# Nanobody substitutions against a Lactobacillus beta-galactosidase domain

The target was the C-terminal domain of a Lactobacillus beta-galactosidase, an enzyme that cleaves lactose.

Target sequence: MPNLAKFNSRVSIQIRKNKLEKYWFVQNFSDKEEKIELSCELVNLLEDVKDKGTVSLKPFESKVYTLCR

The site combined strand residues (N3 to A5, S12 to K17, K22 and W24) with loop residues (P2 and K6 to S9). The binder, a 124-residue nanobody, approached it with its CDR1 and CDR3 loops.

Starting binder sequence: QVQLVESGGGLVQAGGSLTLSCVASGRTRAISTMGWFRQAPGKEREFVAAIRLSDGATNYADSVKGRFTISRDDAKNTVYLQMNSLKPEETAVYYCAASYPDELLRDEDDYAYWGQGTQVTVSS

Predicted starting complex, target first:
Amino acid sequence: MPNLAKFNSRVSIQIRKNKLEKYWFVQNFSDKEEKIELSCELVNLLEDVKDKGTVSLKPFESKVYTLCR
Amino acid sequence: QVQLVESGGGLVQAGGSLTLSCVASGRTRAISTMGWFRQAPGKEREFVAAIRLSDGATNYADSVKGRFTISRDDAKNTVYLQMNSLKPEETAVYYCAASYPDELLRDEDDYAYWGQGTQVTVSS
């Protein structure tokens, strides 16, 4: 199953899901660039692209992921 | 990147008590949720309890509420499951699990790391 990893407690990951859809809300609450790791390719909803592997978050940046169709 | 090792399983008589331990090692700093699952022979693995490490909030399966308690010792990177008033149907392999979301996760698919499991056998 798709999962997101973080390396710092100042990054928050929240999950919202129902029987059909799953969303990851990722927020960087630090003043430094932080990274997350995606276990598989996911749709980056805010940027309308697909991300995979290691992804960077700028200070205070948010990203929203969902499953690929 | 994170290893989980359960201990404390064994044979106990019905009505008895047992405490399970789960020690986390490796890159544990960003782990935000830990929990316990169990799998009885011939059954699917089921949720037992979870603890959110940021604030210590807990959540339990209905079948164990009032009898089981999940707790932690942050200094030892250890989570415990205190099981009281054990019933024979609670015979199972008990698994520790950990994940990154800062939520009380009940779905096994949301957990990133799993221990090897520890056998609990409750005899009548």
């Amino acid at each position: 199953m798709p999962n997101l990893a973080k390396f710092n407690s100042r990054v928050s990951i929240q999950i919202r899901k129902n029987k059909l859809e799953k969303y990851w809300f990722v927020q960087n609450f630090s003043d430094k660039e932080e990274k997350i790791e995606l276990s598989c390719e996911l749709v980056n909803l805010l940027e309308d692209v697909k991300d995979k592997g290691t992804v960077s978050l700028k200070p205070f940046e948010s990203k929203v992921y969902t499953l690929c169709r | 990147q994170v290893q989980l090792v359960e201990s404390g399983g064994g044979l106990v008589q019905a009505g008895g008590s047992l405490t399970l331990s789960c020690v986390a090692s490796g890159r544990t700093r960003a782990i935000s949720t830990m929990g316990w699952f169990r799998q009885a022979p011939g059954k699917e693995r089921e949720f037992v309890a979870a603890i959110r490490l940021s604030d210590g909030a807990t959540n339990y399966a209905d079948s164990v509420k009032g009898r089981f308690t999940i707790s932690r010792d942050d200094a030892k990177n250890t989570v415990y499951l205190q099981m009281n008033s054990l019933k024979p149907e609670e015979t199972a392999v008990y698994y520790c699990a950990a994940s990154y979301p800062d939520e009380l996760l009940r779905d096994e698919d949301d957990y990133a790391y799993w221990g090897q499991g520890t056998q609990v056998t409750v005899s009548s």

All structures and binding outcomes here were computed, and none was measured in an assay. Numbering is sequential along each chain and follows no antibody scheme; every residue named from 29 upward is the binder's, and the lower numbers are the target's. Each trial modified the reference, meaning the best design up to that point, and was compared with it.

## CDR3 along the target strand

Trial 1 made P101→S in CDR3, where the proline rested against target I13 and I15. Predicted binding decreased. Serine reached only I15, and the hydrogen bonds from binder D102 to target Q14 and from E103 to the I15 backbone disappeared. A small polar side chain probably covered the isoleucines poorly.

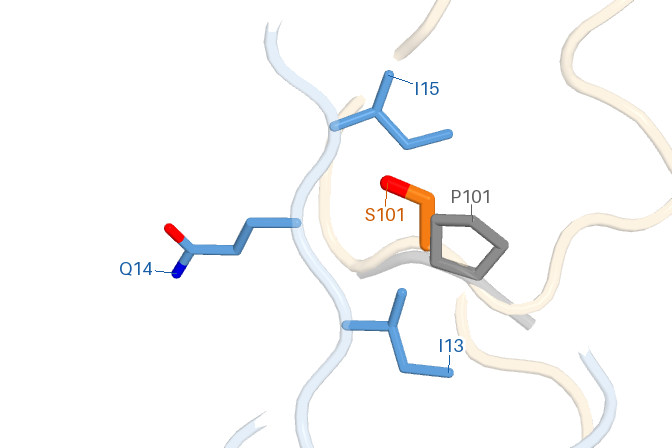
P101→S beside target I13, Q14 and I15, with the old side chain gray, the new one orange and target residues blue. Throughout, dashed lines are the polar contacts of just the one model drawn; a bond that most other predictions lack is treated as absent in the text.

Trial 2 made E103→Y. The glutamate lay against target Q14 and I15, hydrogen-bonded to the I15 backbone and formed a salt bridge with R16. The variant was predicted to be a severely compromised binder. It could not be placed reliably on the target, plausibly because a bulky neutral ring could not replace the charge pairing with R16.

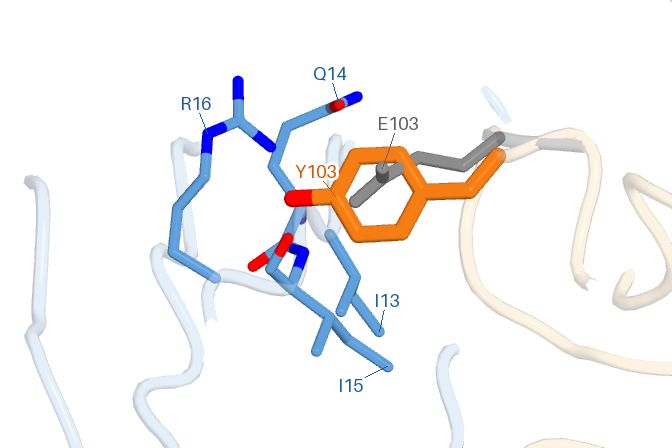
E103→Y overlaid on the reference pose, with target I13 to R16.

Trial 3 made P101→Y, replacing the proline that touched target I13 and I15. This variant was predicted to bind more tightly and became the reference. Tyrosine kept those contacts, extended to L4 and W24, and hydrogen-bonded to W24 and the L4 backbone. Binder L105 also met I15, although D102 lost its bond to Q14 and D109 left target M1. The ring apparently filled a hydrophobic patch while its hydroxyl reached polar partners at the rim.

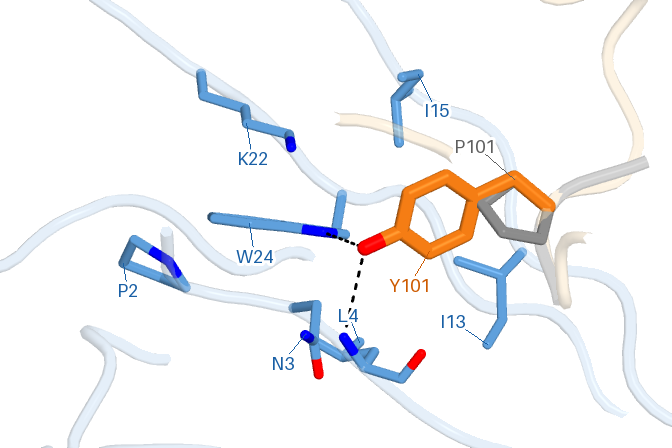
P101→Y among target L4, I13, I15 and W24.

## CDR1 and the target's basic residues

Trial 4 made A30→G in CDR1, where alanine sat against the target loop at K6, F7 and N8. Predicted affinity exceeded that of the reference, and the glycine was carried forward. It only grazed the loop, while binder D102 gained a salt bridge to K6, contact with S12 and another hydrogen bond to the I13 backbone. Removing the methyl group, or freeing the backbone, may have let the binder settle more comfortably.

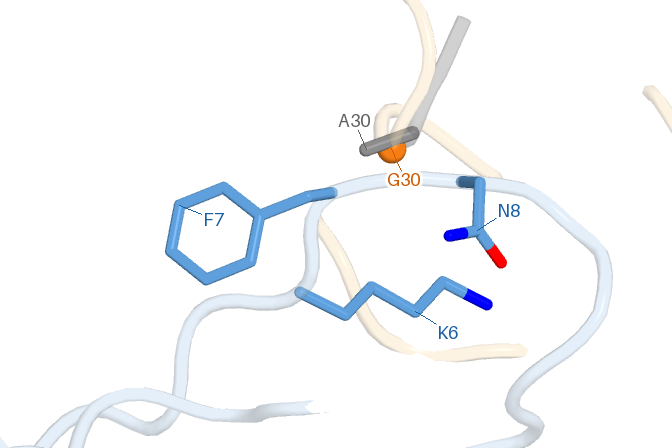
A30→G beside target K6, F7 and N8.

Trial 5 made D110→F in CDR3. The aspartate touched target I15 and formed salt bridges with K17 and K22. The substitution hurt predicted binding badly, and no dependable complex emerged. Phenylalanine offered the lysines no negative charge, which likely removed an anchor.

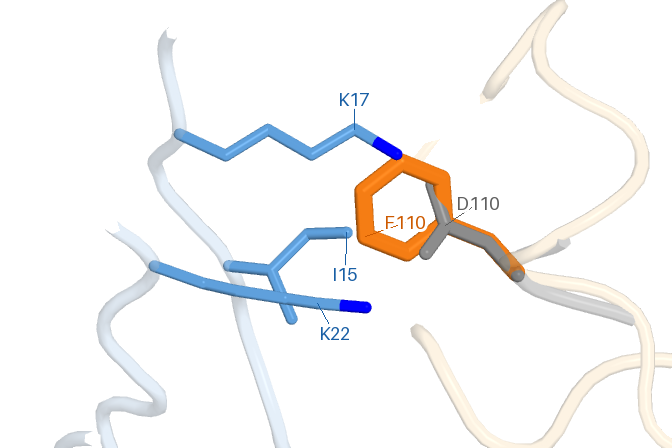
D110→F overlaid on the reference pose, with target I15, K17 and K22.

Trial 6 combined L105→I with D110→S. Both original residues touched target I15, and D110 also paired with K17 and K22. The sequence was predicted to bind far more loosely, and its placement was uncertain. Losing the acid again was a plausible cause, but the effect of isoleucine could not be separated from it.

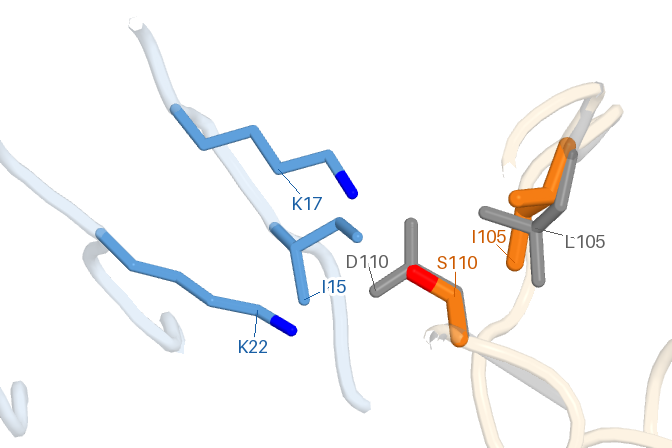
L105→I and D110→S overlaid on the reference pose, with target I15, K17 and K22.

Trial 7 made E103→M, where glutamate now contacted target Q14 and paired with R16. Predicted binding fell sharply, leaving no trustworthy pose. Methionine resembles glutamate in length and flexibility, so the result pointed to the missing charge more than to size.

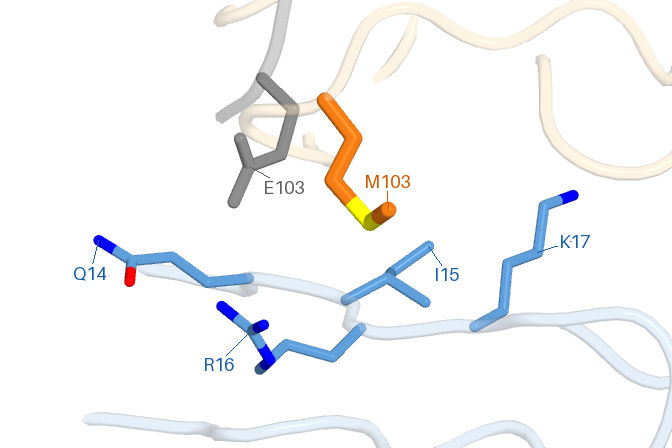
E103→M near target Q14, I15, R16 and K17.

## The target's N-terminal stretch and W24

Trial 8 paired G30→Y with Y100→F. G30 skimmed target K6 to N8, and Y100 leaned on A5 and K6. The variant was modelled as a much poorer binder, with no well-defined position on the target. A ring at 30 may have crowded the loop, though the hydroxyl lost at 100 could also have mattered.

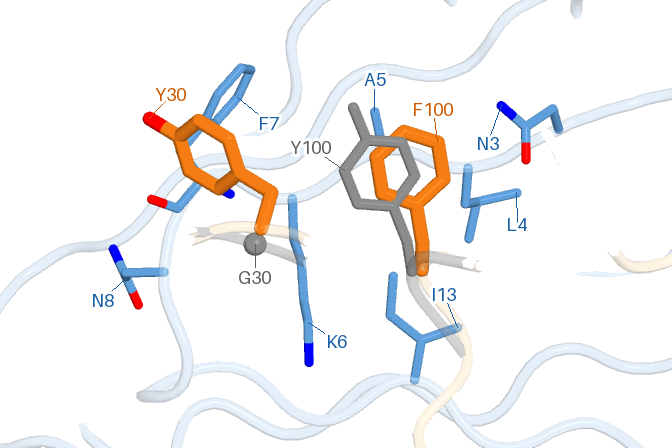
G30→Y and Y100→F overlaid on the reference pose, with target N3 to N8 and I13.

Trial 9 made Y101→S. In this reference, tyrosine contacted target L4, I13, I15 and W24 and hydrogen-bonded to N3, W24 and the L4 backbone. The variant was predicted to bind much less tightly. Serine touched I15 and bonded to the I13 backbone, while binder D102 lost a bond to that backbone and D109 regained M1. Most of the hydrophobic patch was left uncovered, which probably explained the drop.

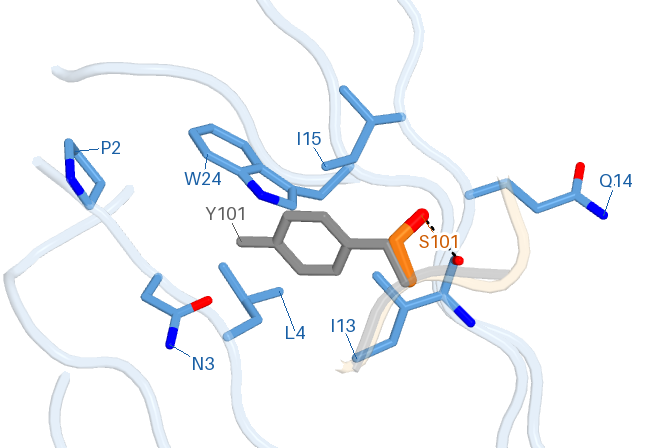
Y101→S among target N3, L4, I13, I15 and W24.

Trial 10 made Y101→L, replacing the same tyrosine that spanned target N3, L4, I13, I15 and W24. Predicted affinity trailed the reference by a wide margin. Leucine met only the isoleucines and made no hydrogen bonds, and binder L105 and D110 both lost contact with I15. Hydrophobicity alone seemed insufficient without tyrosine's reach and hydroxyl.

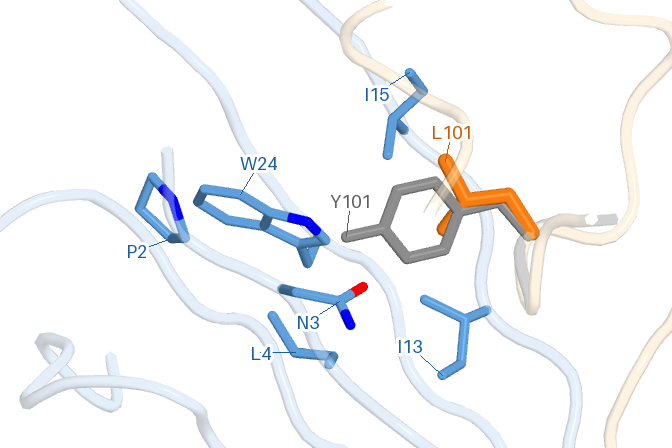
Y101→L among target N3, L4, I13, I15 and W24.

## CDR1 and the acids of CDR3

Trial 11 combined G30→Q with D107→N. The glycine brushed target K6 to N8, while D107 lay against K17 in a salt bridge. Together they greatly hurt predicted binding, and the complex could not be modelled with confidence. Either added bulk at the loop or the lost charge beside K17 could have been responsible.

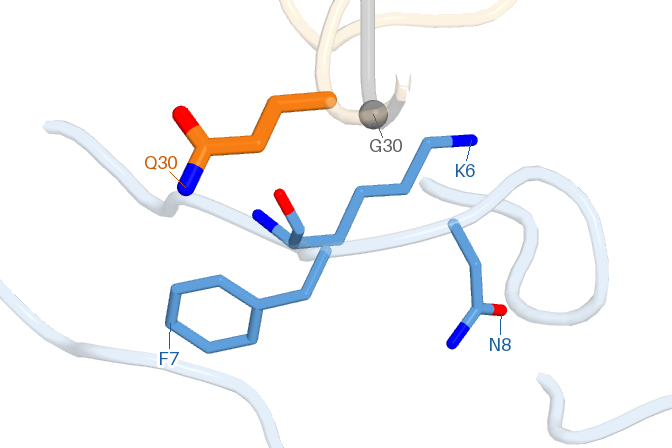
G30→Q overlaid on the reference pose, with target K6, F7 and N8.

Trial 12 joined G30→W with D102→S. G30 made only glancing contact with target K6 to N8; D102 paired with K6 and hydrogen-bonded to S12 and the I13 backbone. This sequence was expected to bind far more loosely, and it gave no reliable pose. Tryptophan may have been too large for position 30, but the trial did not isolate it from the serine.

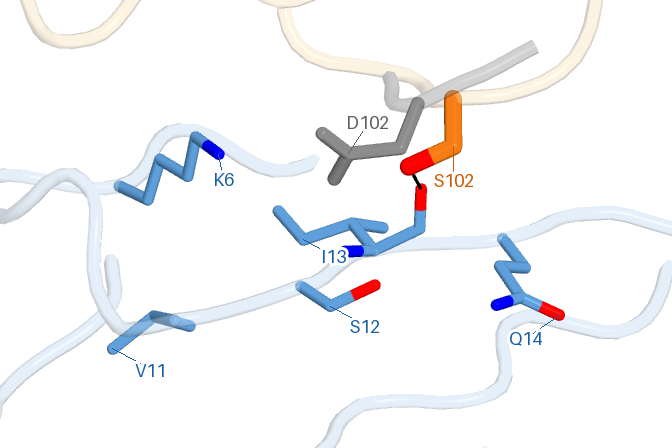
D102→S near target K6, S12, I13 and Q14.

Trial 13 made R29→D and E103→D. R29 lightly touched target F7, N8 and S9, and E103 contacted Q14 and paired with R16. Predicted binding increased, and both substitutions entered the reference. D29 formed a backbone-to-backbone hydrogen bond with S9. D103 kept Q14 and R16 and restored the bond to the I15 backbone. The shorter acid may have fitted the strand better, and swapping a positive charge for a negative one may have suited this basic site, but neither was tested alone.

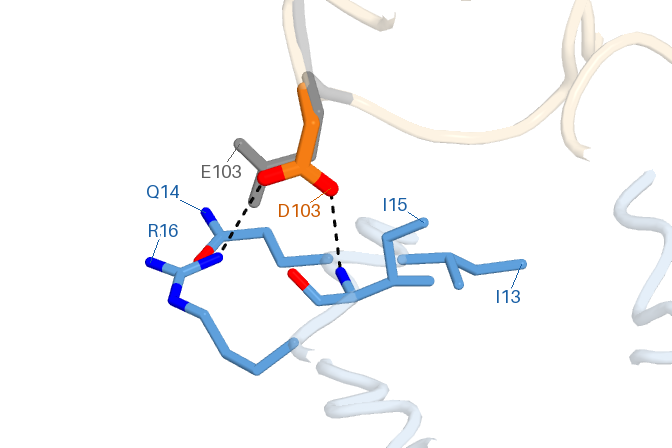
E103→D beside target I13 to R16.

Trial 14 made D103→F, removing the aspartate that engaged target Q14, the I15 backbone and R16. The variant was predicted to be a greatly weakened binder and had no convincing placement. As with tyrosine and methionine, the likely problem was an uncharged side chain facing R16.

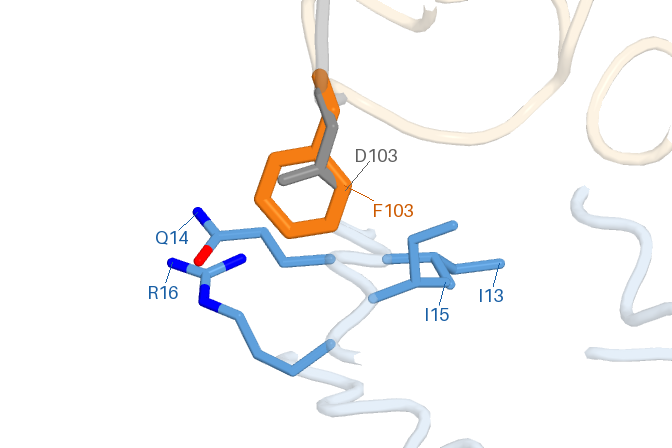
D103→F overlaid on the reference pose, with target I13 to R16.

Trial 15 made G30→D, at the glycine that skirted target K6 to N8. The variant was predicted to bind much less tightly. Aspartate touched F7 and bonded to the N8 backbone, and binder D29 gained contact with N8 and hydrogen bonds to S9. In CDR3, however, D107 no longer rested on K17, nor D110 on I15. A side chain at 30 may have shifted the binder, adding local contacts at the expense of the fit elsewhere.

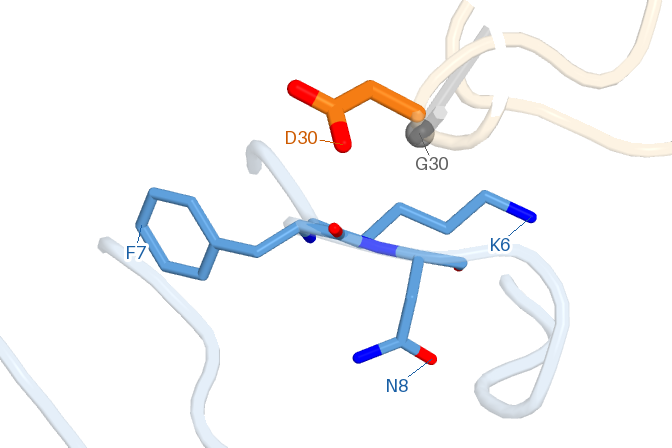
G30→D beside target K6, F7 and N8.

## The hydrophobic patch and its polar surroundings

Trial 16 repeated Y101→S in the updated reference, where tyrosine still engaged target N3, L4, I13, I15 and W24. Predicted affinity fell short of the reference, though by less than in trial 9. Serine again touched I15 and bonded to the I13 backbone, and binder L105 lost I15. The aspartates at 29 and 103 may have cushioned the loss of the ring.

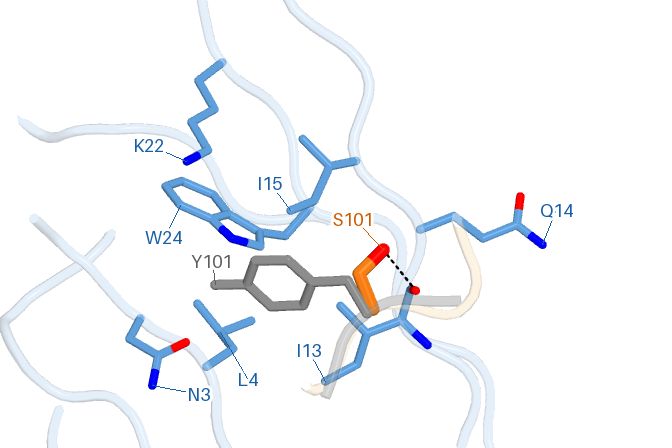
Y101→S among target N3, L4, I13, I15 and W24.

Trial 17 made D110→E, lengthening the acid that touched target I15 and paired with K17 and K22. The substitution hurt predicted binding. Glutamate kept the salt bridges but lost I15, while binder Y101 lost its hydrogen bond to W24 and D107 its close fit against K17. Charge seemed to preserve the pose, with the extra methylene disturbing its details.

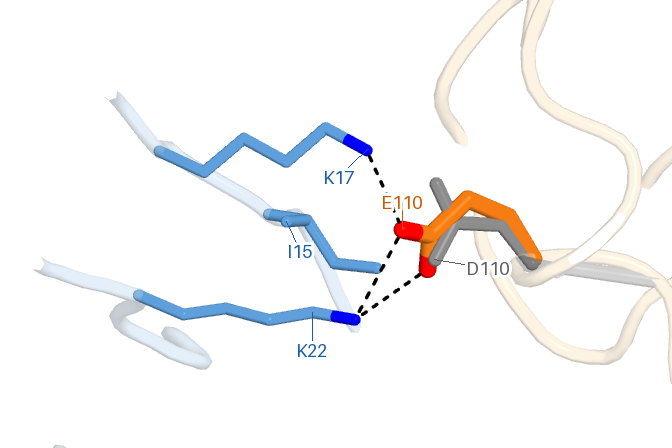
D110→E beside target I15, K17 and K22.

Trial 18 combined D29→N with D109→G. D29 bonded through its backbone to target S9, and D109 only grazed N3. The sequence was predicted to bind more loosely. N29 kept the backbone bond, G109 had no lasting target contact, and binder D107 no longer lay against K17. These small changes explained little; reduced negative charge or a more flexible CDR3 may have contributed.

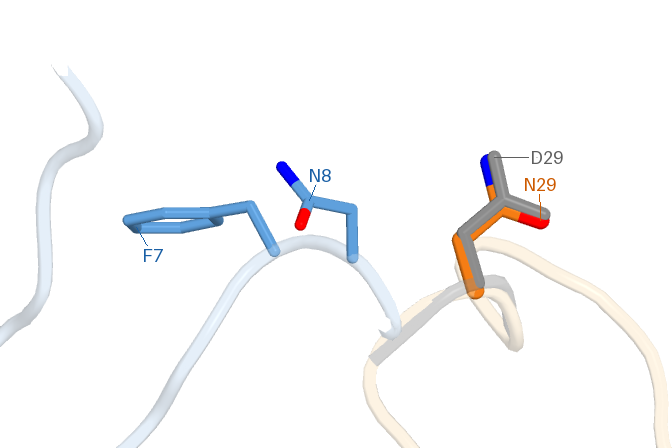
D29→N near target F7 and N8.

Trial 19 made D102→F. The aspartate paired with target K6, touched S12 and shared a backbone-to-backbone hydrogen bond with I13. Predicted binding was essentially unchanged, so the reference stayed. Phenylalanine kept the backbone bond and lay against Q14; binder G30 gained a backbone bond to K6, and Y101 lost contact with L4. The K6 salt bridge therefore appeared replaceable, with the backbone pairing perhaps mattering more.

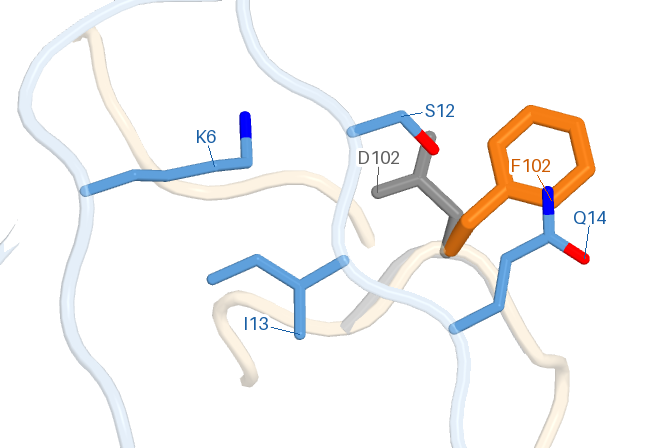
D102→F near target K6, S12, I13 and Q14.

## What this target wants from a binder

The best design overall came from trial 13 and carried R29→D, A30→G, P101→Y and E103→D. Its predicted binding was far better than that of the starting design, and its interface was modelled with confidence.

Final binder sequence: QVQLVESGGGLVQAGGSLTLSCVASGRTDGISTMGWFRQAPGKEREFVAAIRLSDGATNYADSVKGRFTISRDDAKNTVYLQMNSLKPEETAVYYCAASYYDDLLRDEDDYAYWGQGTQVTVSS

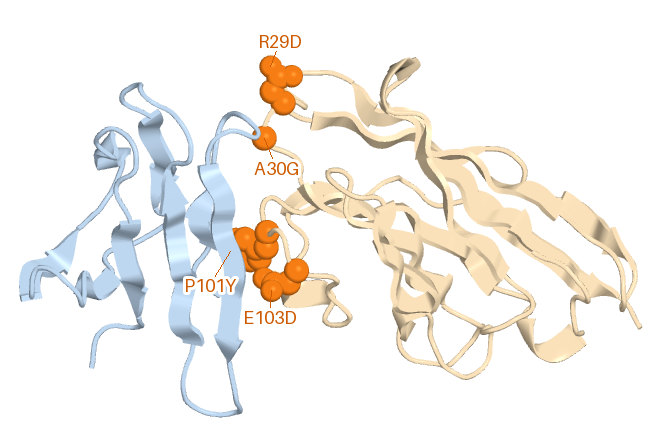
The final complex, with the target pale blue, the binder pale orange and side chains that differ from the start as orange spheres.

The predictions favored an aromatic anchor with acids alongside it. At binder position 101, tyrosine covered target L4, I13, I15 and W24 while making hydrogen bonds, and it outperformed proline, serine and leucine. Position 103 called for an acid facing R16, and position 110 for aspartate against K17 and K22, where even glutamate did less well. Position 102 paired its backbone with I13 and accepted either aspartate or phenylalanine.

In CDR1, the predictions favored glycine at 30, with aspartate at 29 supported only in combination with D103. Binder S32 and Y100 met target K6, L105 met I15, and D107 paired with K17, but their individual importance was never isolated. The changes the predictions argued against were a larger residue at 30, a smaller one at 101, and any loss of negative charge at 103 or 110.